# Reading a Nanobody Interface on a PemK/MazF-Family Toxin

The target is a PemK/MazF-family toxin of a type II toxin-antitoxin system from Lactobacillaceae.

Target sequence, numbered from 1 along the chain: MTNIHPMQLYIANVPFDEGHISKVRPALVIEVTAQRVIVFKITSQHSNKSDFIQRLYYPIKQWQLAGLNEPSYVDTHRAYALTRERVFAYRPIGELTLLDVVNLSTFLKQQHFL

Starting nanobody, numbered the same way: EVQLLESGGGLVQPGGSLRLSCAASGRTVDDLNMGWFRQAPGKGREFVATISQVFGSTYYGDSVKGRFTISRDNSKNTAYLQMNSLRAEDTAVYYCAAGEDWHIFVHNPENYDYWGQGTQVTVSS

Computed backbone of the complex, before any changes:
């Protein structure tokens, strides 16, 4: 069994923003704590849209090399602190390329108000 | 149930320092996004600082940047706010806050799930 590390992509059971329903979906691991795996959601849907929300979606440049099946975005609006059983650690998707790791870091710094 | 208890408030002269503590129970502070807000009489709740579980980053409100430092001590399950170079306008009730999920809008109090009851800081000449 592979240990979960930052910048890896897994299938995870992530709550909706409303908090009562969850969905099994691709997720990007940002950090791993003693009791939690911190993730951003991955989405291929850009069309539901508010211009404000779309500015928080990082477009993954090398999504195919990362193991994703279609052009995808990192939804940086909210990171979810998942219990470990919500992450399907034995079924990794892949991991972000170095290009996308650097680009995501830059994208987040611009959002965190340089 | 997560509970937060602030301490360390008091009366201090301008230019002085105080260290606020926020003791957490029910959850470890390294699993939470810990923050400080303050509210002066007749004003809304103002963001002061947060220490994020995402990237281990700290963020500060513009009015306190360079003077205040947020930190945490996992062994004591406590978050701290070191307040230096205090000014009269820093007079407020200071609230500890914690959020389970990280939100990019760290200054919005609605994005924090747990709140302490507050500790008074008074800076008087």
């Amino acid at each position: 069994m592979t240990n979960i590390h930052p910048m890896q992509l897994y299938i995870a059971n992530v709550p909706f923003d409303e908090g009562h329903i969850s969905k099994v979906r691709p997720a990007l691991v940002i950090e791993v704590t003693a009791q939690r795996v911190i993730v951003f959601k991955i989405t291929s849907q850009h069309s539901n849209k508010s211009d404000f929300i779309q500015r928080l979606y990082y477009p993954i440049k090398q999504w195919q090399l990362a193991g994703l099946n279609e052009p995808s975005y990192v939804d940086t609006h909210r990171a979810y602190a998942l219990t470990r059983e919500r992450v399907f650690a034995y079924r990794p998707i892949g991991e972000l390329t170095l290009l996308d790791v650097v680009n995501l870091s830059t994208f987040l710094k611009q959002q965190h108000f340089l | 149930e997560v509970q937060l208890l602030e301490s360390g408030g008091g009366l201090v002269q301008p230019g002085g320092s105080l260290r606020l503590s926020c003791a957490a129970s029910g959850r470890t502070v390294d699993d939470l996004n810990m923050g400080w807000f303050r509210q002066a009489p007749g004003k809304g709740r103002e963001f002061v600082a947060t220490i994020s579980q995402v990237f281990g980053s700290t963020y500060y409100g513009d009015s306190v940047k360079g003077r205040f430092t947020i930190s945490r001590d996992n062994s004591k399950n406590t978050a701290y706010l070191q307040m230096n170079s205090l000014r009269a306008e820093d007079t407020a009730v200071y609230y500890c806050a914690a959020g389970e999920d990280w939100h990019i809008f760290v200054h919005n109090p609605e994005n924090y799930d747990y709140w302490g009851q507050g500790t008074q800081v008074t800076v008087s000449s």

Every structure here, and every verdict on whether a swap raises, lowers or preserves binding, is computed rather than measured.

## 1. Phenylalanine at 54 with glutamine at 102

Problem: Take the starting nanobody as the baseline. Put phenylalanine in place of Val54 in CDR2 and glutamine in place of Trp102 in CDR3. Does the pair strengthen or weaken the complex?

Solution: It is predicted to weaken it, and by a large margin, so the baseline stays. In the baseline, Trp102 packs on the target's Phe40, Ala79 and His112 and pairs backbone to backbone with Ala79, while Val54 makes only light contact with Ile30, Ile38 and Ala79. The mutant's model places neither new side chain reliably. Polar glutamine probably suits that greasy surface poorly, but the two swaps can't be separated here.

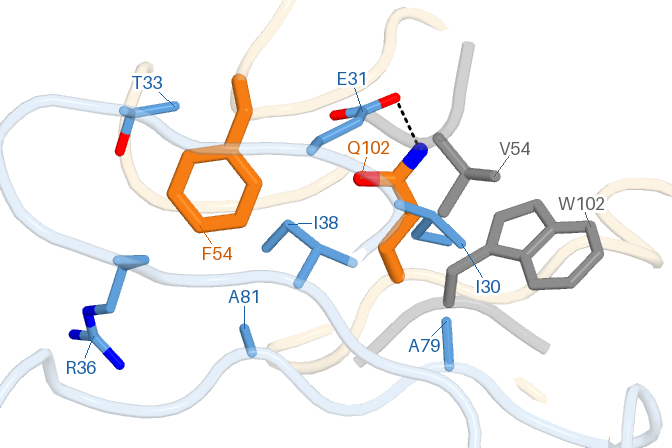
Glutamine in place of Trp102 and phenylalanine in place of Val54, with the old side chains gray, the new ones orange and target residues, including Ile30, Ile38 and Ala79, blue. Each close-up shows one of several predicted models, with close polar atoms joined by dashes; the description keeps to bonds found in a majority of the models.

## 2. Valine at 53

Problem: Now put valine in place of Gln53, in CDR2. Which is expected to bind the target more tightly, the mutant or the baseline?

Solution: The mutant, by a clear step in the predictions, and it becomes the new baseline. Both side chains pack on the target's Ile38. Valine is hydrophobic where glutamine is polar, so it is likely the better partner for an isoleucine. The neighbouring Phe55 also gains a contact with the target's Met7.

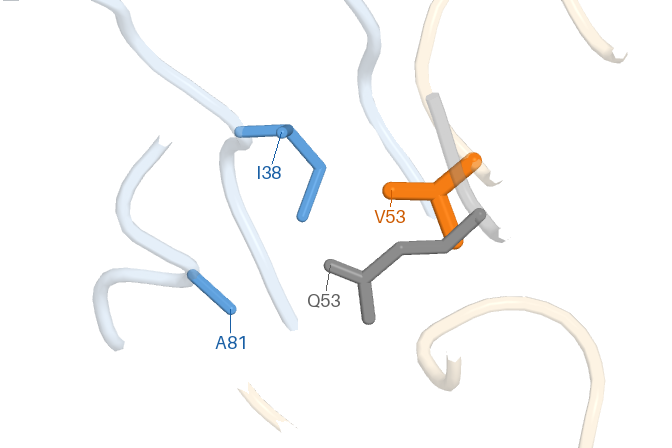
Valine in place of Gln53, drawn with target residues Ile38 and Ala81.

## 3. Alanine at 52

Problem: Ser52 sits in CDR2, beside the new Val53. Put alanine in its place. What is the effect on binding?

Solution: Negative, as predicted, and plainly so; the baseline is kept. Neither serine nor alanine has a steady contact with the target, so the swap acts indirectly if at all. The one recorded change is that Phe55 of the binder loses its packing on the target's Met7, which may be part of the cost.

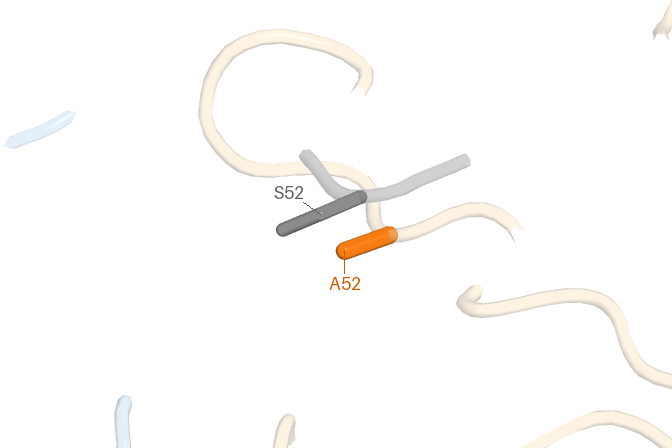
Alanine in place of Ser52, with no target residue close enough to be drawn.

## 4. Phenylalanine at 54, alone

Problem: Phenylalanine in place of Val54 has been seen only alongside a second swap. Make it alone, on the current baseline. Does the binder get stickier?

Solution: No, much less sticky by prediction, and the baseline stands. Val54 packs on the target's Ile30; Phe54 packs on Ile30 and also reaches Glu31. Yet Phe55 next door lets go of the target's Met7. The larger ring may crowd its surroundings, though the contacts alone don't account for so big a drop.

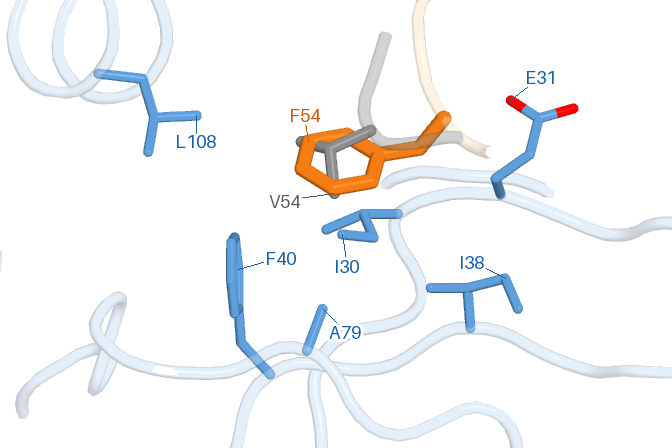
Phenylalanine in place of Val54, drawn with target residues including Ile30, Glu31 and Ile38.

## 5. Tyrosine at 27 with serine at 56

Problem: Arg27, in CDR1, lies near the target's Arg36, two positive charges side by side. Put tyrosine there, and serine in place of Gly56 in CDR2. Is this a favourable change for binding?

Solution: Neither favourable nor harmful: the predictions put it about level, and the baseline carries on. Tyr27 removes the like charges and forms a hydrogen bond to Arg36, but Asp31 of the binder loses its own packing on that arginine. Those changes may offset each other. Residue 56 has no steady target contact before or after.

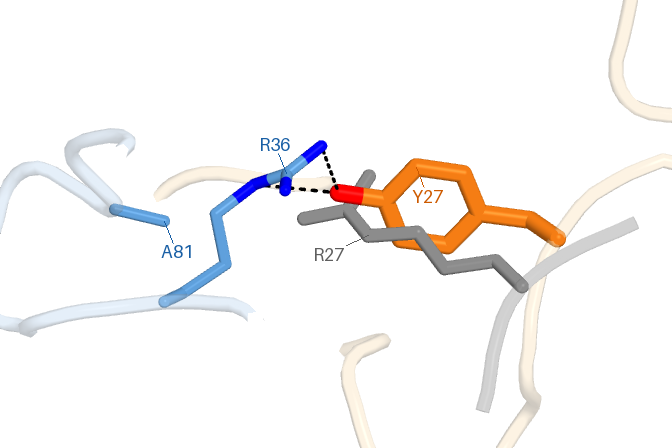
Tyrosine in place of Arg27, drawn with target residues Arg36 and Ala81.

## 6. Threonine at 104

Problem: Ile104 is in CDR3. Does threonine in its place weaken the interaction?

Solution: Yes, the modelled interaction weakens greatly, and the baseline is unchanged. Ile104 packs on the target's Leu56, His77 and Gln111, and its backbone pairs with that of His77. Threonine keeps the backbone pairing and two of the packing contacts but loses Gln111. Elsewhere, the binder's Trp102 loses Phe40. Threonine is smaller and more polar than isoleucine, so it probably fills this site less well.

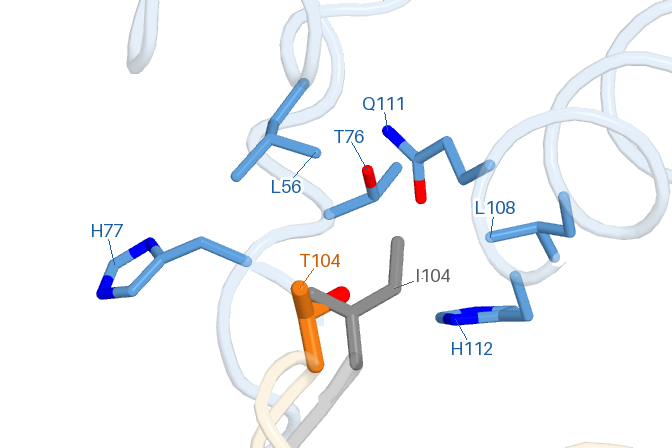
Threonine in place of Ile104, drawn with target residues including Leu56, His77 and Gln111.

## 7. Tyrosine at 102

Problem: Trp102 can be tested more gently, with another aromatic residue. Does tyrosine in its place strengthen or weaken the complex?

Solution: It weakens it, again heavily, according to the predictions; the baseline remains. What is surprising is how little the contacts show. Tyrosine still packs on the target's Phe40 and Ala79 and keeps the backbone pairing with Ala79, just as tryptophan does. The contact list therefore doesn't explain the loss. A plausible inference is that the smaller ring system buries less surface.

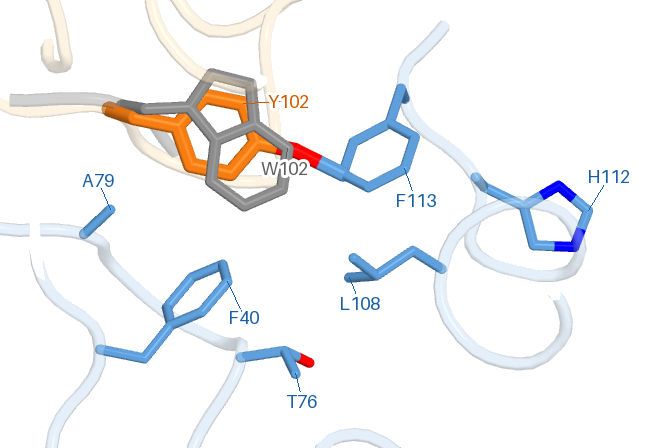
Tyrosine in place of Trp102, drawn with target residues including Phe40, Ala79 and His112.

## 8. Serine at 53

Problem: Return to position 53, now valine, and put serine there. Which is expected to bind more tightly, this mutant or the baseline?

Solution: The baseline, by a wide predicted margin, so Val53 is retained. Valine packs on the target's Ile38; serine makes no steady contact. Val54 moves in on Ile38, but Asp31 loses Arg36 and Phe55 loses Met7. A small polar side chain is likely a poor replacement for a hydrophobic one against isoleucine.

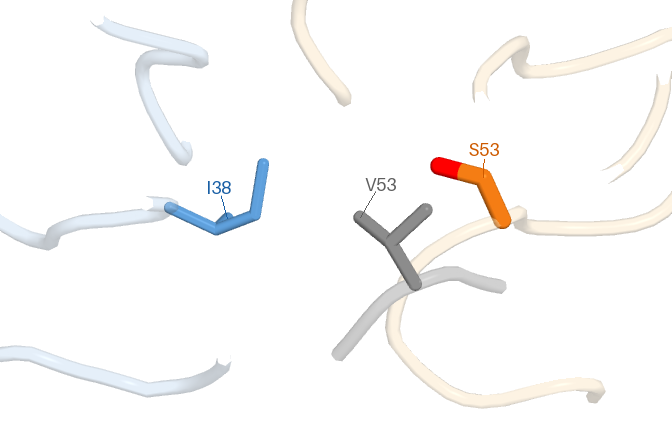
Serine in place of Val53, drawn with target residue Ile38.

## 9. Isoleucine at 59

Problem: Tyr59, in CDR2, has no steady target contact in the current baseline. Put isoleucine there. What is the effect?

Solution: Negative, by a plain predicted margin, and the baseline holds. Isoleucine comes just within reach of the target's His112 and Phe113, so on paper it has gained a little. The contacts don't explain the loss. Isoleucine does lack tyrosine's ring and hydroxyl, but which of them matters is open.

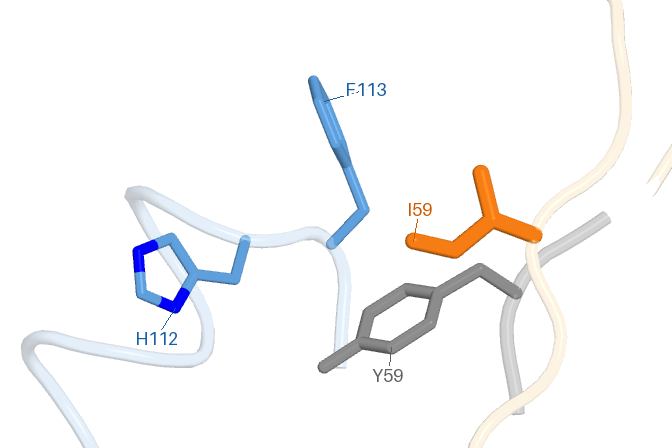
Isoleucine in place of Tyr59, drawn with target residues His112 and Phe113.

## 10. Asparagine at 104

Problem: Back in CDR3, put asparagine in place of Ile104. Does this make the binder stickier?

Solution: No, far less sticky in the predictions, and Ile104 stays in the baseline. Asparagine gains a hydrogen bond to the backbone of the target's Thr76 and keeps the backbone pairing with His77. It still packs on Leu56 but gives up its packing on His77 and Gln111. The new hydrogen bond evidently doesn't repay the lost hydrophobic side chain, which agrees with the threonine result.

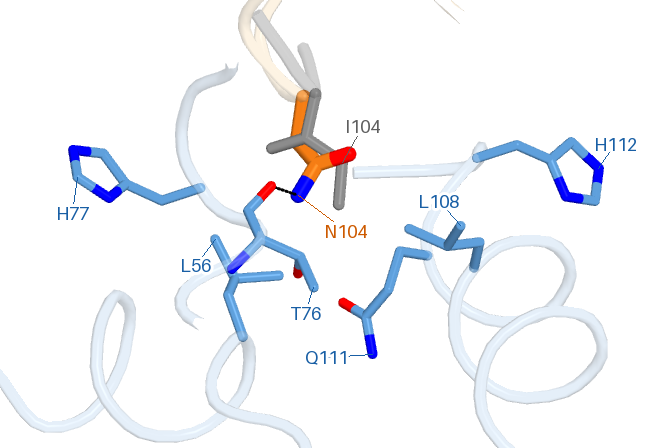
Asparagine in place of Ile104, drawn with target residues including Leu56, Thr76 and His77.

## 11. Glutamate at 101

Problem: Asp101, in CDR3, carries a negative charge. Glutamate carries the same charge on a side chain one carbon longer. Is glutamate in place of Asp101 a favourable change?

Solution: Unfavourable, and strongly so by prediction; the baseline keeps its aspartate. Asp101 forms a salt bridge with the target's Arg78, hydrogen-bonds to the backbone of Ala81, and packs on Arg78 and Tyr80. Glutamate keeps the salt bridge and the Tyr80 contact but loses the rest. The charge alone seems not to be enough; the shorter side chain probably fits better.

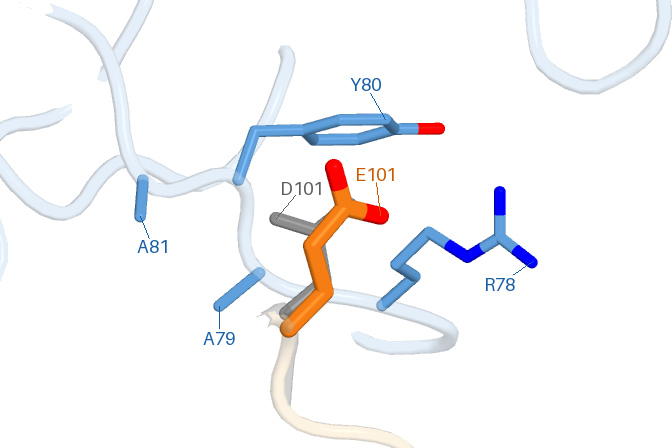
Glutamate in place of Asp101, drawn with target residues Arg78, Ala79, Tyr80 and Ala81.

## 12. Leucine at 55 with glycine at 103

Problem: Put leucine in place of Phe55 in CDR2 and glycine in place of His103 in CDR3. Does the pair weaken the interaction?

Solution: Yes, the predicted interaction is much weaker, and the baseline is retained. Phe55 packs on the target's Met7, Ile30, Ser105 and Leu108, while His103 packs on Arg78. The model gives no dependable placement for either replacement. Leucine lacks the aromatic ring and glycine has no side chain to pack with, so either could be costly; the result doesn't say which is.

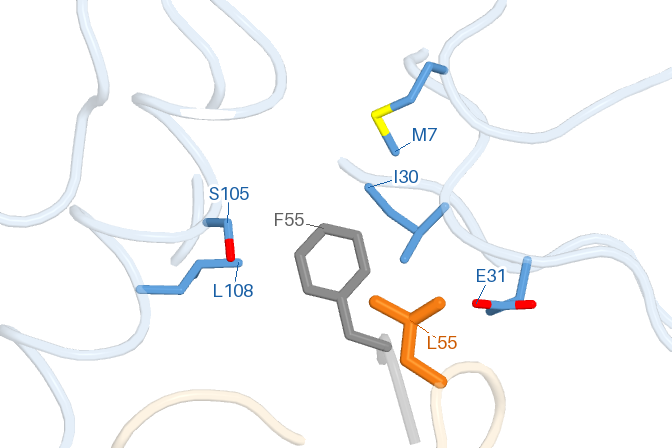
Leucine in place of Phe55, the variant laid onto the earlier design's pose, drawn with target residues including Met7, Ile30 and Leu108.

## 13. Threonine at 101 with valine at 104

Problem: Two CDR3 positions already visited change together: threonine in place of Asp101 and valine in place of Ile104. Is the complex strengthened or weakened?

Solution: Weakened, by a large predicted margin; the baseline is untouched. The new side chains can't be placed with confidence, so there are no new contacts to read. Threonine has no charge with which to keep the salt bridge to the target's Arg78, and valine is slightly smaller than isoleucine. How the damage divides between them is unknown.

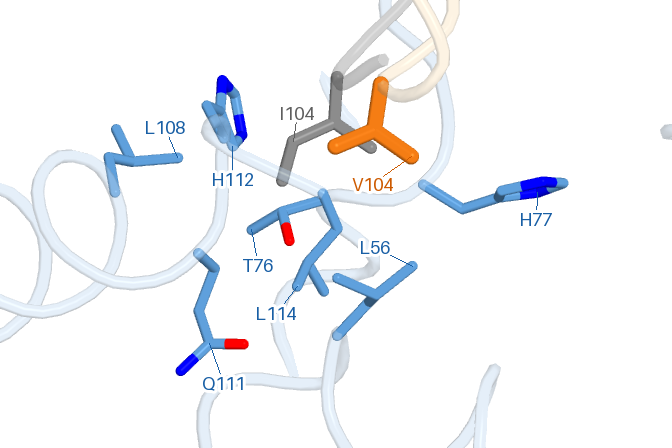
Valine in place of Ile104, drawn with target residues including Leu56, His77 and Gln111.

## 14. Arginine at 53 with glutamate at 101

Problem: Put arginine in place of Val53 and glutamate in place of Asp101. Which is expected to bind the target more tightly, this mutant or the baseline?

Solution: The baseline, by far, in the predictions, so it continues. Neither new side chain has a trustworthy position. Glutamate at 101 was already costly alone, so arginine's share can't be isolated. A charged side chain is an unlikely match for the target's Ile38, where Val53 packs.

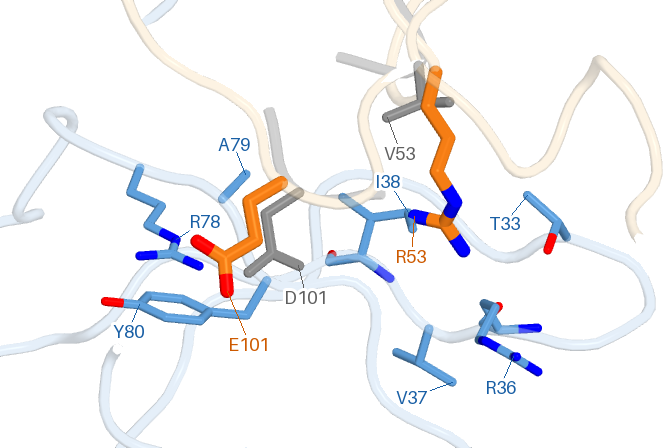
Glutamate in place of Asp101 and arginine in place of Val53, the variant laid onto the earlier design's pose, drawn with target residues including Arg36, Ile38 and Arg78.

## 15. Phenylalanine at 59

Problem: Phenylalanine in place of Tyr59 keeps the ring and drops only the hydroxyl. What is its effect on binding?

Solution: Negative, plainly though not drastically, as computed; the baseline keeps Tyr59. Phenylalanine packs on the target's Phe113, a contact tyrosine lacks, and still does worse. Isoleucine and phenylalanine both lack the hydroxyl, so that group may matter, but no steady contact in the baseline shows how.

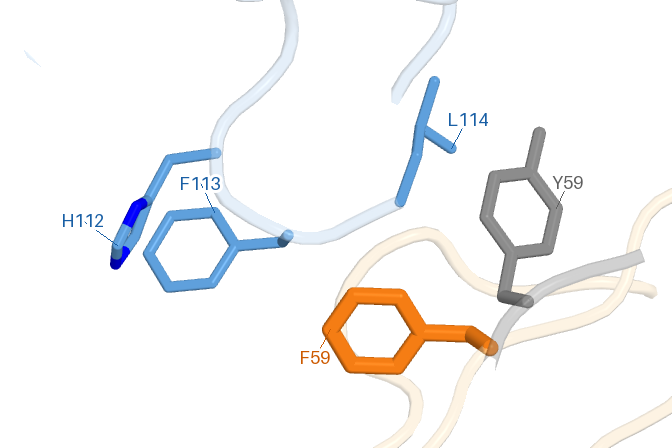
Phenylalanine in place of Tyr59, drawn with target residues His112, Phe113 and Leu114.

## 16. Alanine at 52 with phenylalanine at 54

Problem: Two swaps already seen singly are now made together: alanine in place of Ser52 and phenylalanine in place of Val54. Is the binder stickier?

Solution: Yes, plainly stickier by prediction, and this mutant becomes the new baseline. Each swap alone was a predicted loss, so the gain belongs to the pair. Phe54 packs on the target's Ile30 and Glu31, as it did alone. What is new lies in CDR3, where Asp101 gains Ala79 and Phe105 gains Phe113. Perhaps the smaller alanine leaves room for the larger ring, though the contacts don't prove it.

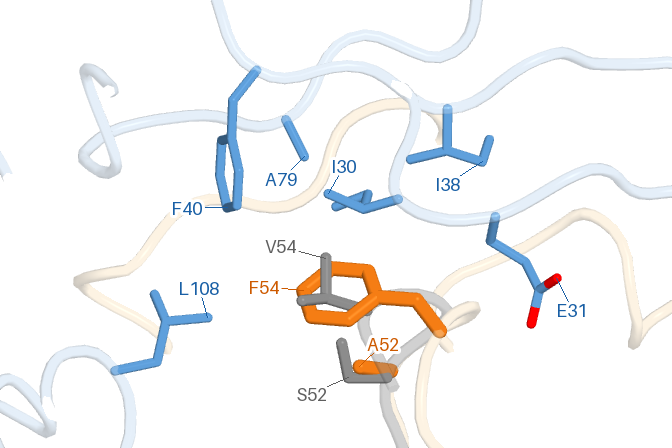
Phenylalanine in place of Val54 and alanine in place of Ser52, drawn with target residues including Ile30, Glu31 and Ile38.

## 17. Methionine at 54 with leucine at 105

Problem: On this new baseline, put methionine in place of Phe54 and leucine in place of Phe105, in CDR3. Is this a favourable change?

Solution: No, strongly unfavourable in the predictions, and the baseline stays. Met54 keeps the target's Ile30 and exchanges Glu31 for Phe40. Leu105 keeps Phe52 but loses Phe113. Phe55 gains contacts with Ile30 and Glu31, while Asp101 loses Ala79 and His107 loses Leu114. Both swaps remove an aromatic ring, a likely cost, but neither can be blamed alone.

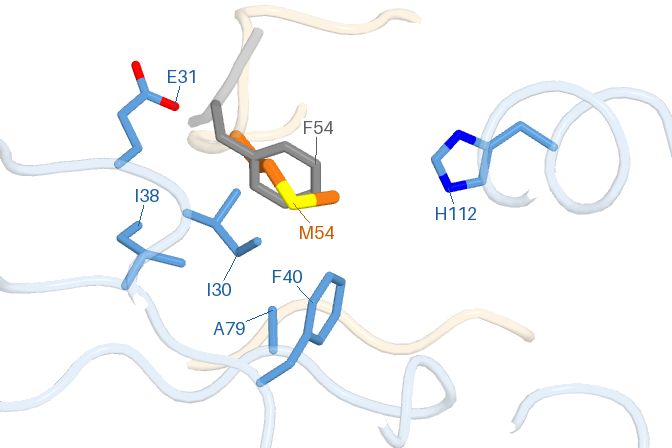
Methionine in place of Phe54, drawn with target residues including Ile30, Glu31 and Phe40.

## 18. Glutamate at 101 with tyrosine at 107

Problem: Put glutamate in place of Asp101 once more, now with tyrosine in place of His107, also in CDR3. Does the interaction weaken?

Solution: Yes, it is predicted to weaken severely, and the baseline is kept. His107 packs on the target's Leu114, and Asp101 holds its contacts with Arg78, Ala79, Tyr80 and Ala81. Neither replacement is placed reliably. Glutamate at 101 was a large loss alone on the earlier baseline, so the result is no surprise, and it says little about tyrosine at 107.

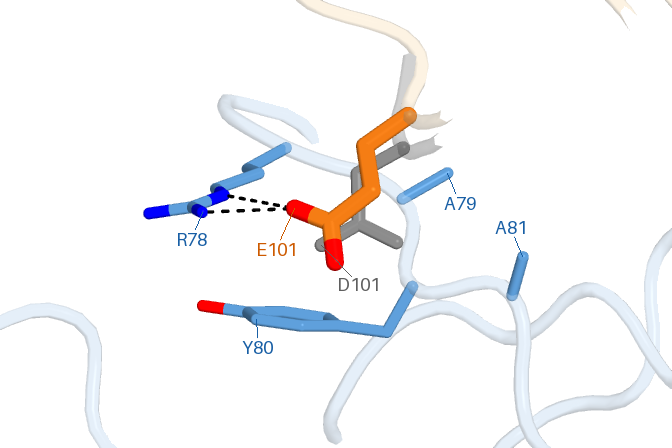
Glutamate in place of Asp101, drawn with target residues Arg78, Ala79, Tyr80 and Ala81.

## 19. Leucine at 54

Problem: Put leucine in place of Phe54, with nothing else changed. Does it strengthen or weaken the complex?

Solution: It weakens it, by a plain predicted margin, so the baseline stands. Leu54 touches more of the target than Phe54 did, adding Ile38 and Phe113 to Ile30 and Glu31, and Ser57 and Tyr59 gain hydrogen bonds to the target's backbone. But Trp102 loses Phe40 and Ala79, and Phe105 loses Phe113. The likely reading is that local gains don't make up for a disturbed CDR3.

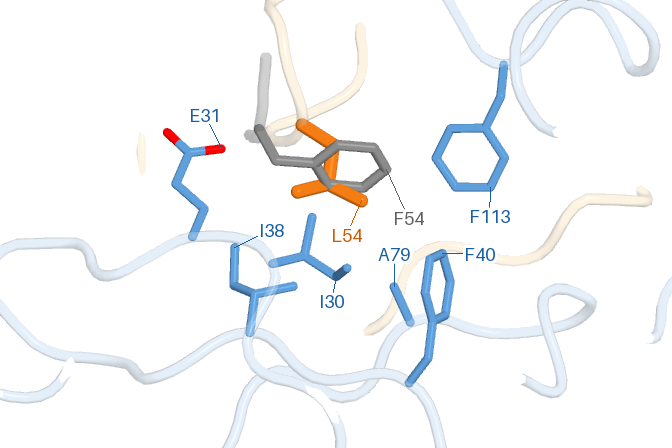
Leucine in place of Phe54, drawn with target residues including Ile30, Glu31 and Ile38.

## The design that remains

The overall best is mutant 16, which carries alanine at 52, valine at 53 and phenylalanine at 54. It is predicted to bind far better than the starting nanobody, with moderate confidence in its modelled interface.

Final nanobody sequence: EVQLLESGGGLVQPGGSLRLSCAASGRTVDDLNMGWFRQAPGKGREFVATIAVFFGSTYYGDSVKGRFTISRDNSKNTAYLQMNSLRAEDTAVYYCAAGEDWHIFVHNPENYDYWGQGTQVTVSS

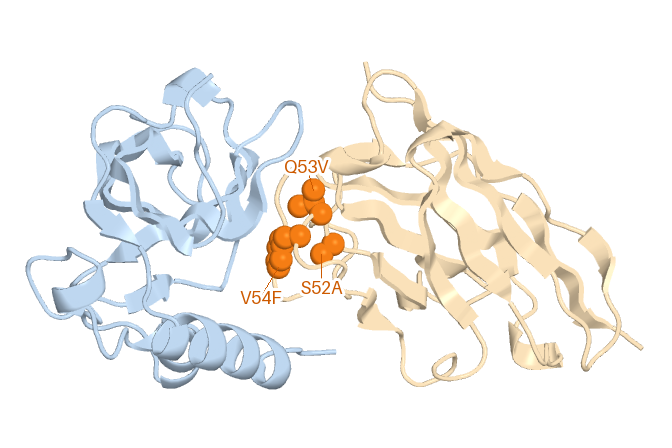
The whole final complex, target pale blue and binder pale orange, with the side chains that differ from the start as orange spheres.

## What this target wants from a binder

The predictions favor a CDR3 that is left largely alone. Position 101 wants aspartate, for the target's Arg78 and the backbone of Ala81; glutamate keeps the charge and still loses heavily. Position 102 wants tryptophan against Phe40 and Ala79, since even tyrosine costs a great deal. Position 104 wants isoleucine against Leu56, His77 and Gln111. Threonine and asparagine each fail there alone, while valine was seen only beside a second swap.

In CDR2, position 53 favors a small hydrophobic side chain facing Ile38: valine beats both glutamine and serine. Position 54 favors phenylalanine over Ile30 and Glu31, but only with alanine at 52. Neither swap is advisable without the other. Tyrosine at 59 is worth keeping, although its contacts don't say why.

Some advice is weaker. Phe55, His103, Phe105 and His107 make sensible contacts, but they changed only in company, so their separate worth is unproven. Position 27 looks tolerant, at least alongside serine at 56.

What should be avoided? Mainly polar or undersized replacements where the target is hydrophobic, and any trust in contact counting: several mutants kept or gained contacts and were still predicted to bind less well.